User: How can a nanobody grip a surface where charged and polar side chains, which water already solvates well, lie among hydrophobic ones? My target is a phosphohistidine phosphatase from Cytophagaceae.

Target: MLDLILIRHAHAGPHIEPDFDRKLSSRGEIEAQQAAQVLKYSNHNPGLWLVSSAIRSHQTADILLESNSNLLLDRKNDPKWYEASGSLYQNYLELESCTTIYLVAHNPSISYLASYLSNTNIFMEPGNIVHLQWNKLDSWKEITKASASVNYHFYGK

Starting nanobody: QVQLQESGGGLVQAGGSLRLSCAASGSTGGILTMGWYRQAPGKEREFVATINRDGDTSYADSVKGRFTISRDNAKNTVYLQMNSLKPEDTAVYYCAVLRRRGGPILEANRYWGQGTQVTVSS

The predicted pose of the binder on its target:
């Protein structure tokens, strides 16, 4: 069984240079706190947290983990999630062996990946969570188009 | 630095019970989770159970319903009550803590004890 919890970083403030350093807005902090409550009550297993090194993604993960640290087996922060395509996201996941993965990253790639793997039209707004599940797979190298079921999609608000 | 001291391991018959303890000392500020991992001969170290500061717990599927993790925050001590033990539970059990190192971004290091042997005979 594989579990992929896709998390789009929460709402960020106005554009700055460099964009990589753009922080969460006050609205985004509230969104991340609401998303943290969803994780707390969704009966998830602990797993590997893969987090984009963009500041807004780090801040989102920090807020989520403040009340969900029991879900953290390991955390890898990496800039490769910042500008990679959705197909590259899949390639990076295929390198991992942990069967539960939390990915905190960016549109459009994270919405593309969610839609591709589930074969449903998924658009992730800031702070959204999508839980994709494979009941009969045990390697990320086996994931393909339309192979996942959507357990839930938290829309925020 | 965080120092971890495990106790409570030993030899027990299948179906028996053991209670492991792990006391944290030294720089214990910023501990987010305390937990237990185990390593059987020739296998990778695997997750057993964790508990966070609020008392939220997580368990590996192989131990759910048999093992109970608990925490005494005043003593910085974590416990693992192991019931209905099976030969497959034979391993070295490691206490682990996840500690935040400060700053606005959650940066955490996992610290390990030296381990305690649990042997379950049939």
């Amino acid at each position: 069984m594989l579990d992929l919890i896709l998390i789009r970083h929460a709402h960020a403030g106005p554009h700055i240079e460099p964009d990589f350093d753009r922080k969460l807005s006050s609205r985004g902090e509230i969104e991340a706190q609401q998303a943290a409550q969803v994780l707390k009550y969704s009966n998830h297993n602990p797993g590997l947290w893969l987090v984009s090194s963009a500041i807004r993604s780090h801040q989102t993960a920090d807020i989520l983990l403040e009340s969900n640290s029991n879900l953290l087996l390991d955390r890898k922060n990496d800039p490769k999630w910042y500008e990679a395509s959705g197909s590259l996201y899949q390639n990076y996941l295929e390198l991992e062996s942990c069967t539960t993965i939390y990915l905190v990253a960016h549109n459009p790639s994270i919405s593309y990946l969610a839609s591709y793997l589930s074969n449903t039209n998924i658009f992730m707004e800031p702070g959204n969570i999508v839980h994709l599940q494979w009941n009969k797979l045990d390697s990320w190298k086996e994931i393909t188009k339309a192979s996942a079921s959507v357990n839930y999609h938290f829309y925020g608000k | 630095q965080v120092q971890l001291q495990e106790s409570g391991g030993g030899l027990v018959q299948a179906g028996g019970s053991l209670r492991l303890s792990c006391a944290a000392s030294g720089s214990t500020g910023g501990i987010l989770t305390m937990g237990w991992y185990r390593q059987a001969p020739g296998k990778e170290r695997e997750f057993v159970a964790t508990i966070n500061r609020d008392g939220d717990t997580s368990y590996a599927d192989s131990v759910k319903g048999r093992f109970t993790i608990s925490r005494d925050n005043a003593k910085n001590t974590v416990y693992l009550q192991m019931n209905s033990l099976k030969p497959e539970d034979t391993a070295v059990y490691y206490c682990a803590v996840l500690r935040r190192r400060g700053g606005p971004i959650l940066e955490a290091n996992r610290y390990w004890g030296q381990g305690t042997q649990v042997t379950v005979s049939s």

Reply: It has to replace the water it displaces with partners of suitable shape and chemistry. Every structure and outcome here is a prediction rather than a measurement. Numbering runs sequentially along each chain, without an antibody scheme. Changes are always in the binder, and each variant is compared with the parent sequence, the best design so far.

User: In CDR3, L106 rests against target D62 and L65, and its backbone hydrogen-bonds to D62. Would L106G be a stronger or weaker candidate?

Reply: Weaker, the prediction suggests, with no reliable pose. Glycine probably gives up packing and loosens the loop.

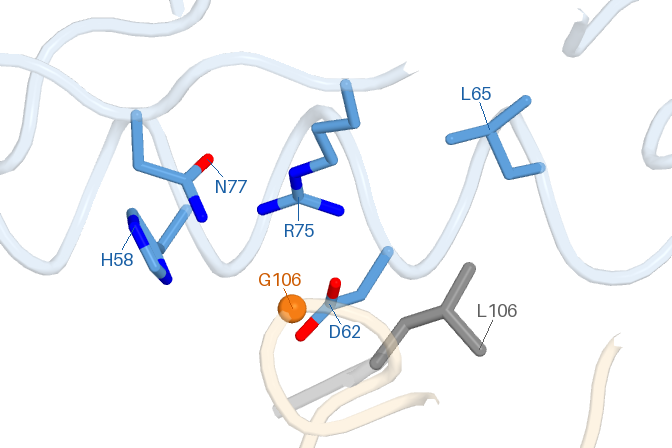
L106G near target D62 and L65, with the old side chain gray, the new residue orange and target residues blue. Each close-up shows one of several predicted models, with close polar atoms joined by dashes; a bond that most other predictions lack is treated as absent in the text.

User: CDR1's L32 grazes target S69, while CDR2's R53 and D56 form salt bridges with target E66 and K40. Does L32P+R53S+D56S make a better or worse binder?

Reply: A far worse one, as modelled, and its placement is uncertain. Losing the salt bridges is a plausible cause, but the proline may also contribute.

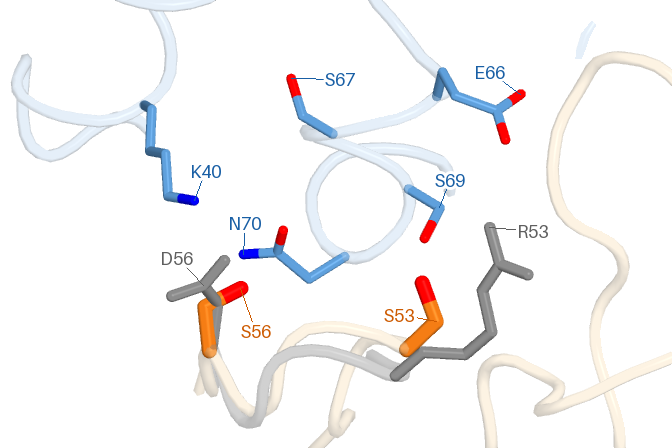
R53S and D56S laid onto the parent's pose near target E66 and K40.

User: Describe the change in predicted affinity from L106Y, which replaces the leucine against target D62 and L65 with an aromatic residue.

Reply: Predicted affinity falls, and no clear pose emerges. Leucine may fit this setting better than either tiny glycine or bulky tyrosine.

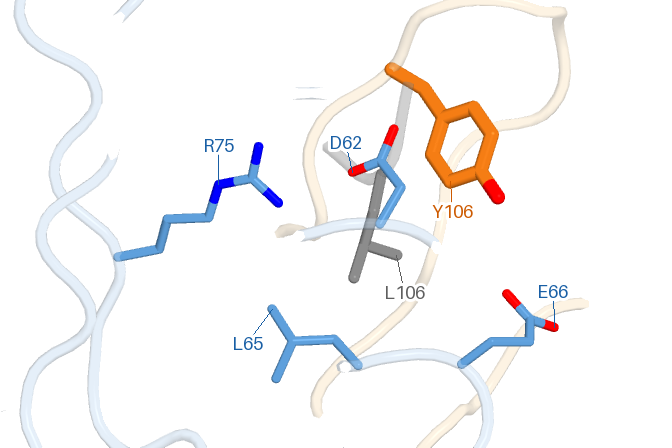
L106Y laid onto the parent's pose near target D62, L65 and R75.

User: E107 in CDR3 has no consistent target contact. What is the expected affinity change for E107P?

Reply: A large increase, so this becomes the parent sequence. P107 lies against target D74 and R75. The backbone hydrogen bond to target D62 passes from binder L106 to I105, which leaves target H58, and binder L32 and T33 engage target S69. Proline may brace the loop while removing a negative charge near target D74.

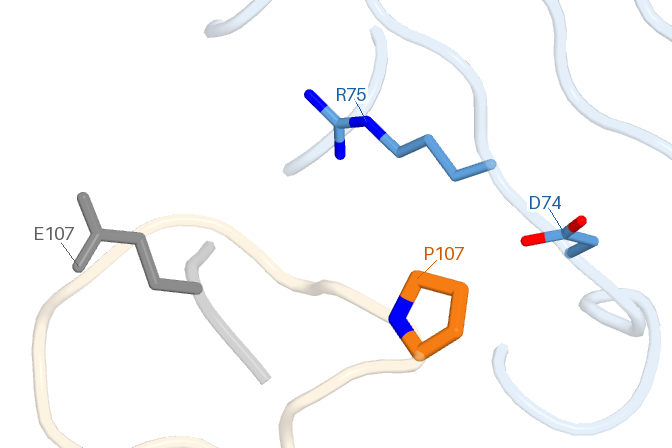
E107P beside target D74 and R75, with the old binder laid onto the new pose.

User: Nearby P104 only brushes target D62 and R75. What happens to binding with P104T?

Reply: Predicted binding deteriorates sharply. T104 skims target H58 and D62, and binder I105 loses its packing against D62. The proline probably matters by shaping the loop for its neighbour.

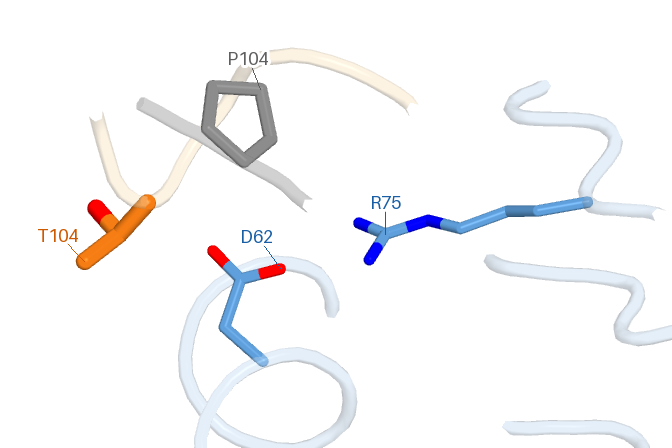
P104T near target D62 and R75.

User: CDR1's T33 hydrogen-bonds to target S69, P104 brushes target D62 and R75, and P107 meets target D74 and R75. Is T33L+P104R+P107Y a stronger or weaker candidate?

Reply: Much weaker by prediction, without a dependable pose. Removing both prolines may unsettle CDR3, though the individual effects cannot be separated.

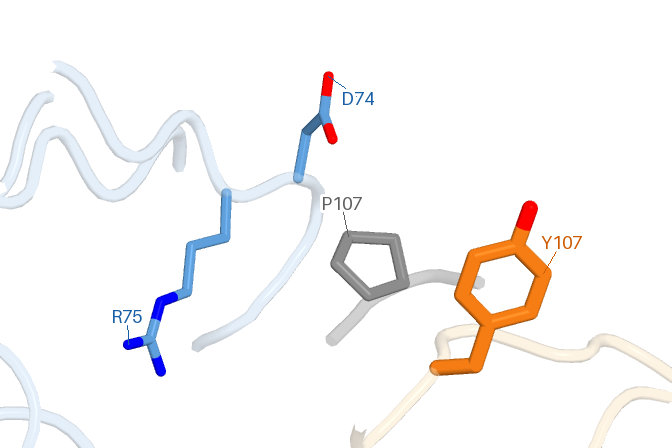
P107Y laid onto the parent's pose beside target D74 and R75.

User: D54 in CDR2 sits against target K40 and forms a salt bridge with it. Is the binder better or worse with D54Q?

Reply: It is predicted to be far worse, with no settled placement. Glutamine is longer and neutral, so it probably cannot stand in for the charge pair.

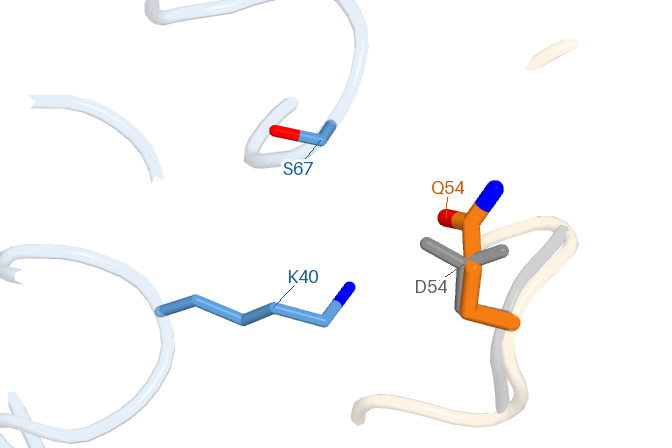
D54Q laid onto the parent's pose near target K40 and S67.

User: Describe the predicted effect of T33D, at the threonine that hydrogen-bonds to target S69.

Reply: Predicted affinity holds steady, and the parent sequence stays. D33 keeps that bond and packs against S69, while binder R100 gains contact with target D62. Aspartate seems an adequate substitute as a polar partner.

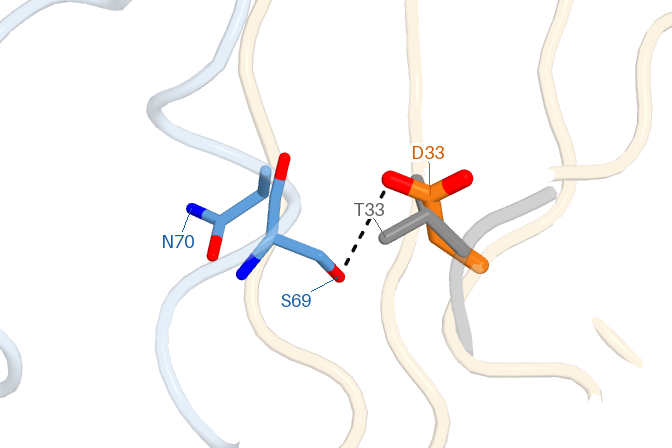
T33D beside target S69 and N70.

User: CDR2's T57 hardly reaches target N70. In CDR3, L106 now leans on target R75, and A108 has no steady partner. What affinity change is expected for T57A+L106D+A108S?

Reply: A predicted increase, and all three changes carry forward. D106 hydrogen-bonds to target N77, and binder P107 adds packing against target L72. A57 remains marginal, and S108 makes no lasting contact. The new bond may help, but no change is tested alone.

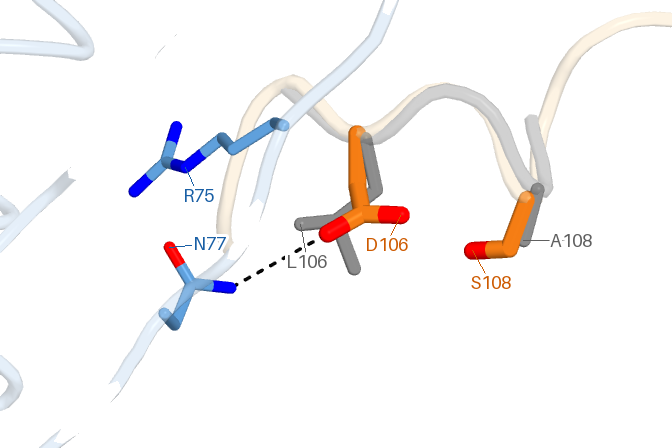
L106D and A108S near target R75 and N77.

User: In this parent sequence, T33 rests against target S69. What happens to binding with T33L alone?

Reply: Modelled binding improves, and L33 joins the parent sequence. It covers target S69 and N70. Binder S58 gains packing on N70, although binder T50 loses its contacts there and I105 leaves target E66. Leucine's reach probably outweighs those losses, a benefit unseen when it accompanies P104R+P107Y.

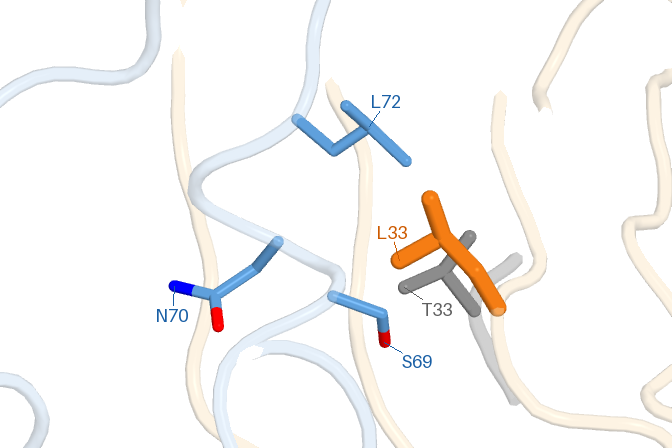
T33L near target S69, N70 and L72.

User: L33 covers target S69 and N70, CDR2's S58 touches target P46 and hydrogen-bonds to N70, and CDR3's R100 pairs with target E66. Is L33S+S58Y+R100I stronger or weaker?

Reply: Far weaker in the prediction, with no trustworthy pose. Lost packing, crowding at position 58 and the missing salt bridge could each contribute.

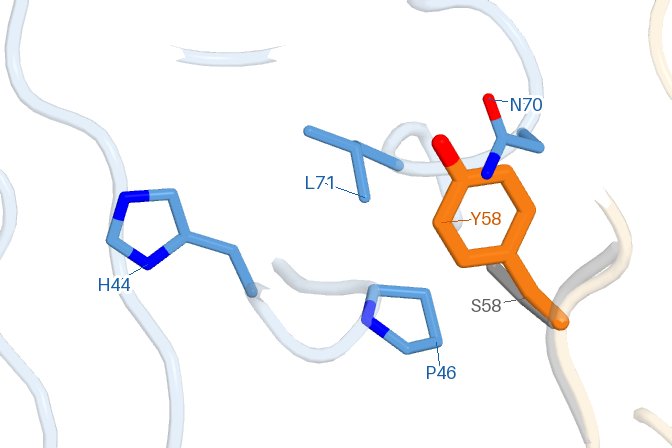
S58Y laid onto the parent's pose near target P46 and N70.

User: L32 contacts target E66 and S69, CDR2's N52 hydrogen-bonds to target S67 and N70, and D54 pairs with target K40. Does L32I+N52F+D54N make a better or worse binder?

Reply: A much worse one is predicted, and its position is unresolved. Phenylalanine cannot supply asparagine's hydrogen bonds, and N54 lacks a charge, but the blame cannot be apportioned.

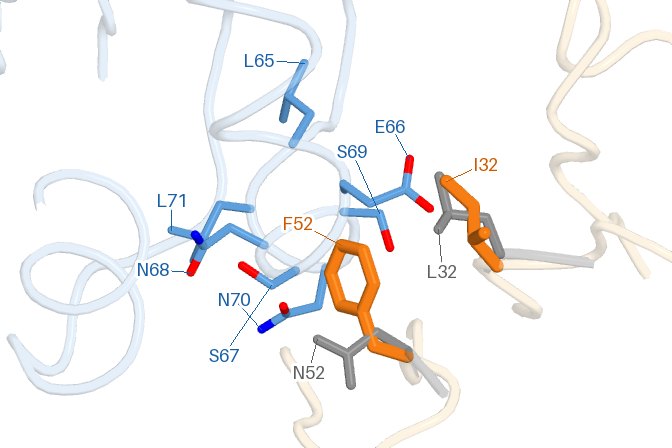
N52F and L32I laid onto the parent's pose near target E66, S67, S69 and N70.

User: Describe the predicted effect of N52D, replacing the amide that bonds to target N70 and the backbone of S67.

Reply: Predicted affinity falls. D52 still touches target N70, but both hydrogen bonds disappear. Aspartate has a similar shape and no side-chain donor, suggesting that donation matters here.

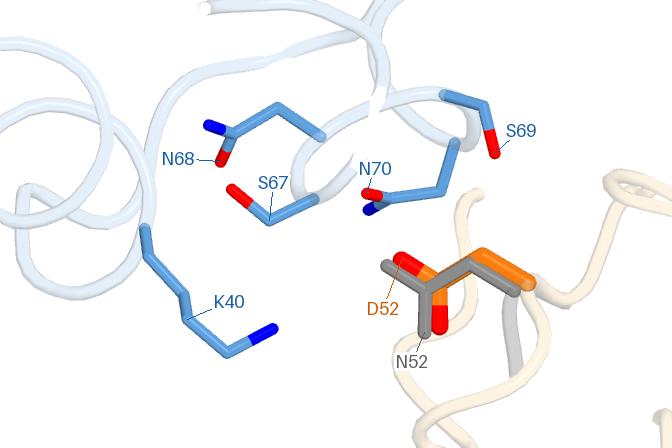
N52D near target K40, S67 and N70.

User: S58 nestles against target P46 and N70, bonding to the latter's backbone and side chain. What is the expected affinity change for S58N?

Reply: A large decrease. N58 keeps the P46 contact and the N70 side-chain bond, and reaches the backbone of target H44 with a new hydrogen bond. It loses the packing and backbone bond at N70, so serine's short reach probably fits better.

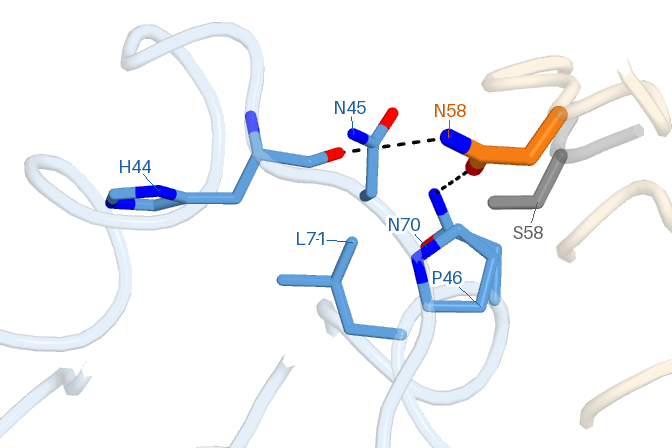
S58N among target H44, P46 and N70.

User: L33 meets target S69 and N70, N52 bonds to target S67 and N70, and P104 skims target D62 and R75. What happens with L33T+N52D+P104T?

Reply: Computed binding deteriorates greatly. D52 forms a salt bridge with target K40 and binder T50 regains target N70, but binder S58 loses its bond to the N70 backbone and I105 its packing on target D62. N52D and P104T are each unfavourable alone, and the new contacts apparently cannot compensate.

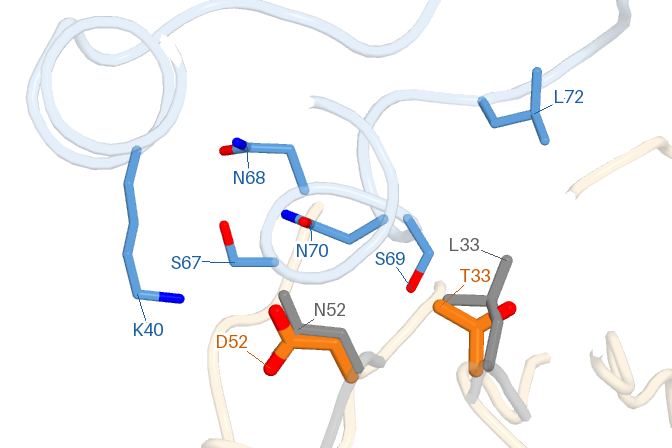
N52D and L33T near target K40, S69 and N70.

User: CDR3's I105 packs against target D62 and L65, while its backbone bonds to target D62 and R75. Would I105V be stronger or weaker?

Reply: Much weaker, according to the prediction, with no convincing pose. Valine is just one carbon smaller, so isoleucine's extra packing may be what seats this stretch of backbone.

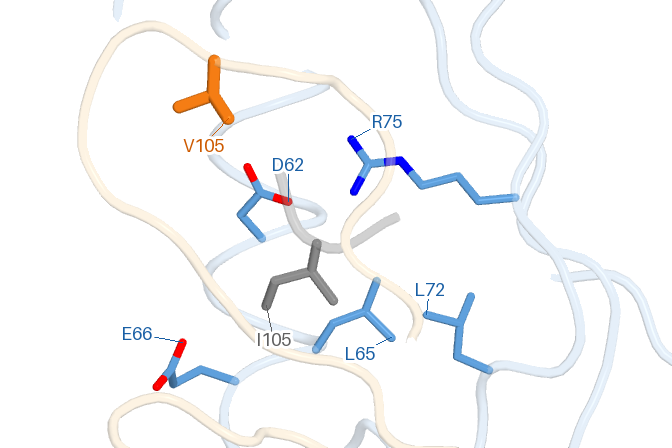
I105V laid onto the parent's pose near target D62, L65 and R75.

User: L33 spans target S69 and N70. Does L33V make a better or worse binder?

Reply: Far worse, as computed. V33 retains only the S69 contact. Valine may fall short because it offers neither leucine's reach nor the polar group of threonine or aspartate.

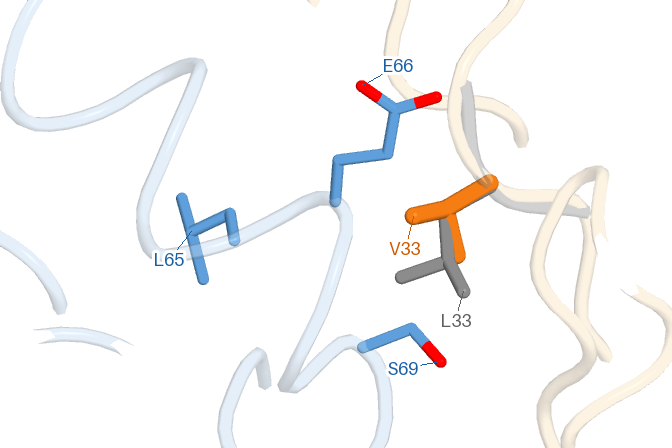
L33V near target L65, E66 and S69, with the old binder laid onto the new pose.

User: L33 lies on target S69 and N70, S58 on target P46 and N70, and P104 lightly on target D62 and R75. Describe the predicted effect of L33S+S58L+P104T.

Reply: Predicted affinity falls steeply. S33 touches only target S69, T104 stays peripheral, and L58 packs against target P46, N70 and L71 without serine's hydrogen bonds. Binder N52 also loses its bond to N70. Extra packing seemingly cannot replace that network, though P104T is also costly alone.

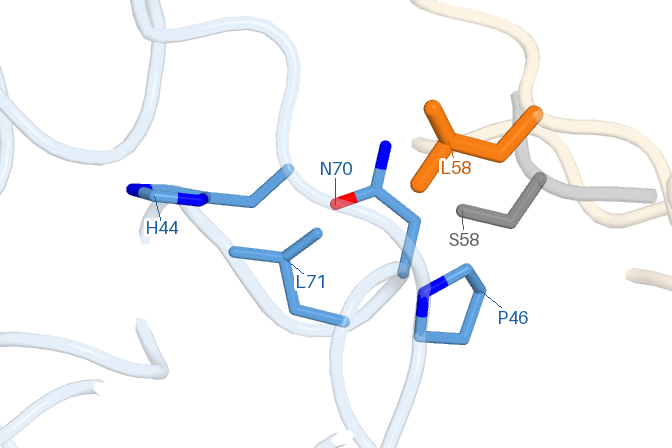
S58L near target P46, N70 and L71.

User: Which design ranks highest overall?

Reply: The one carrying T33L+T57A+L106D+E107P+A108S, which is predicted to bind far better than the start and has a confidently modelled interface.

Its sequence: QVQLQESGGGLVQAGGSLRLSCAASGSTGGILLMGWYRQAPGKEREFVATINRDGDASYADSVKGRFTISRDNAKNTVYLQMNSLKPEDTAVYYCAVLRRRGGPIDPSNRYWGQGTQVTVSS

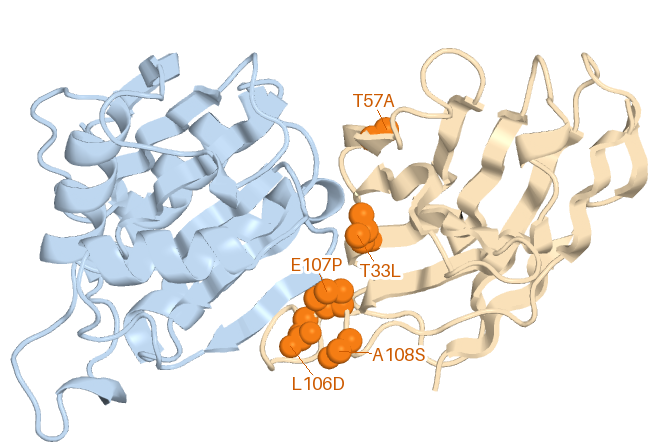
The final complex, with the target pale blue, the binder pale orange and side chains that differ from the start as orange spheres.

User: What does this target want from a binder?

Reply: The predictions favour a close polar fit around target N70, with a donor amide at binder N52, a small hydroxyl at S58 and leucine alongside at position 33. They favour complementary charges, with binder D54 and D56 facing target K40, and R53 and R100 facing target E66, though only D54 is tested alone. Binder L32 adds packing on target E66 and S69, and framework F47 on target P46 and L73.

In CDR3, they favour isoleucine at 105 against target D62 and L65, proline at 104, and proline at 107 against target L72, D74 and R75. They argue against replacing those prolines, shortening L33 or I105 to valine, neutralizing D54, removing the donor at N52 or enlarging S58.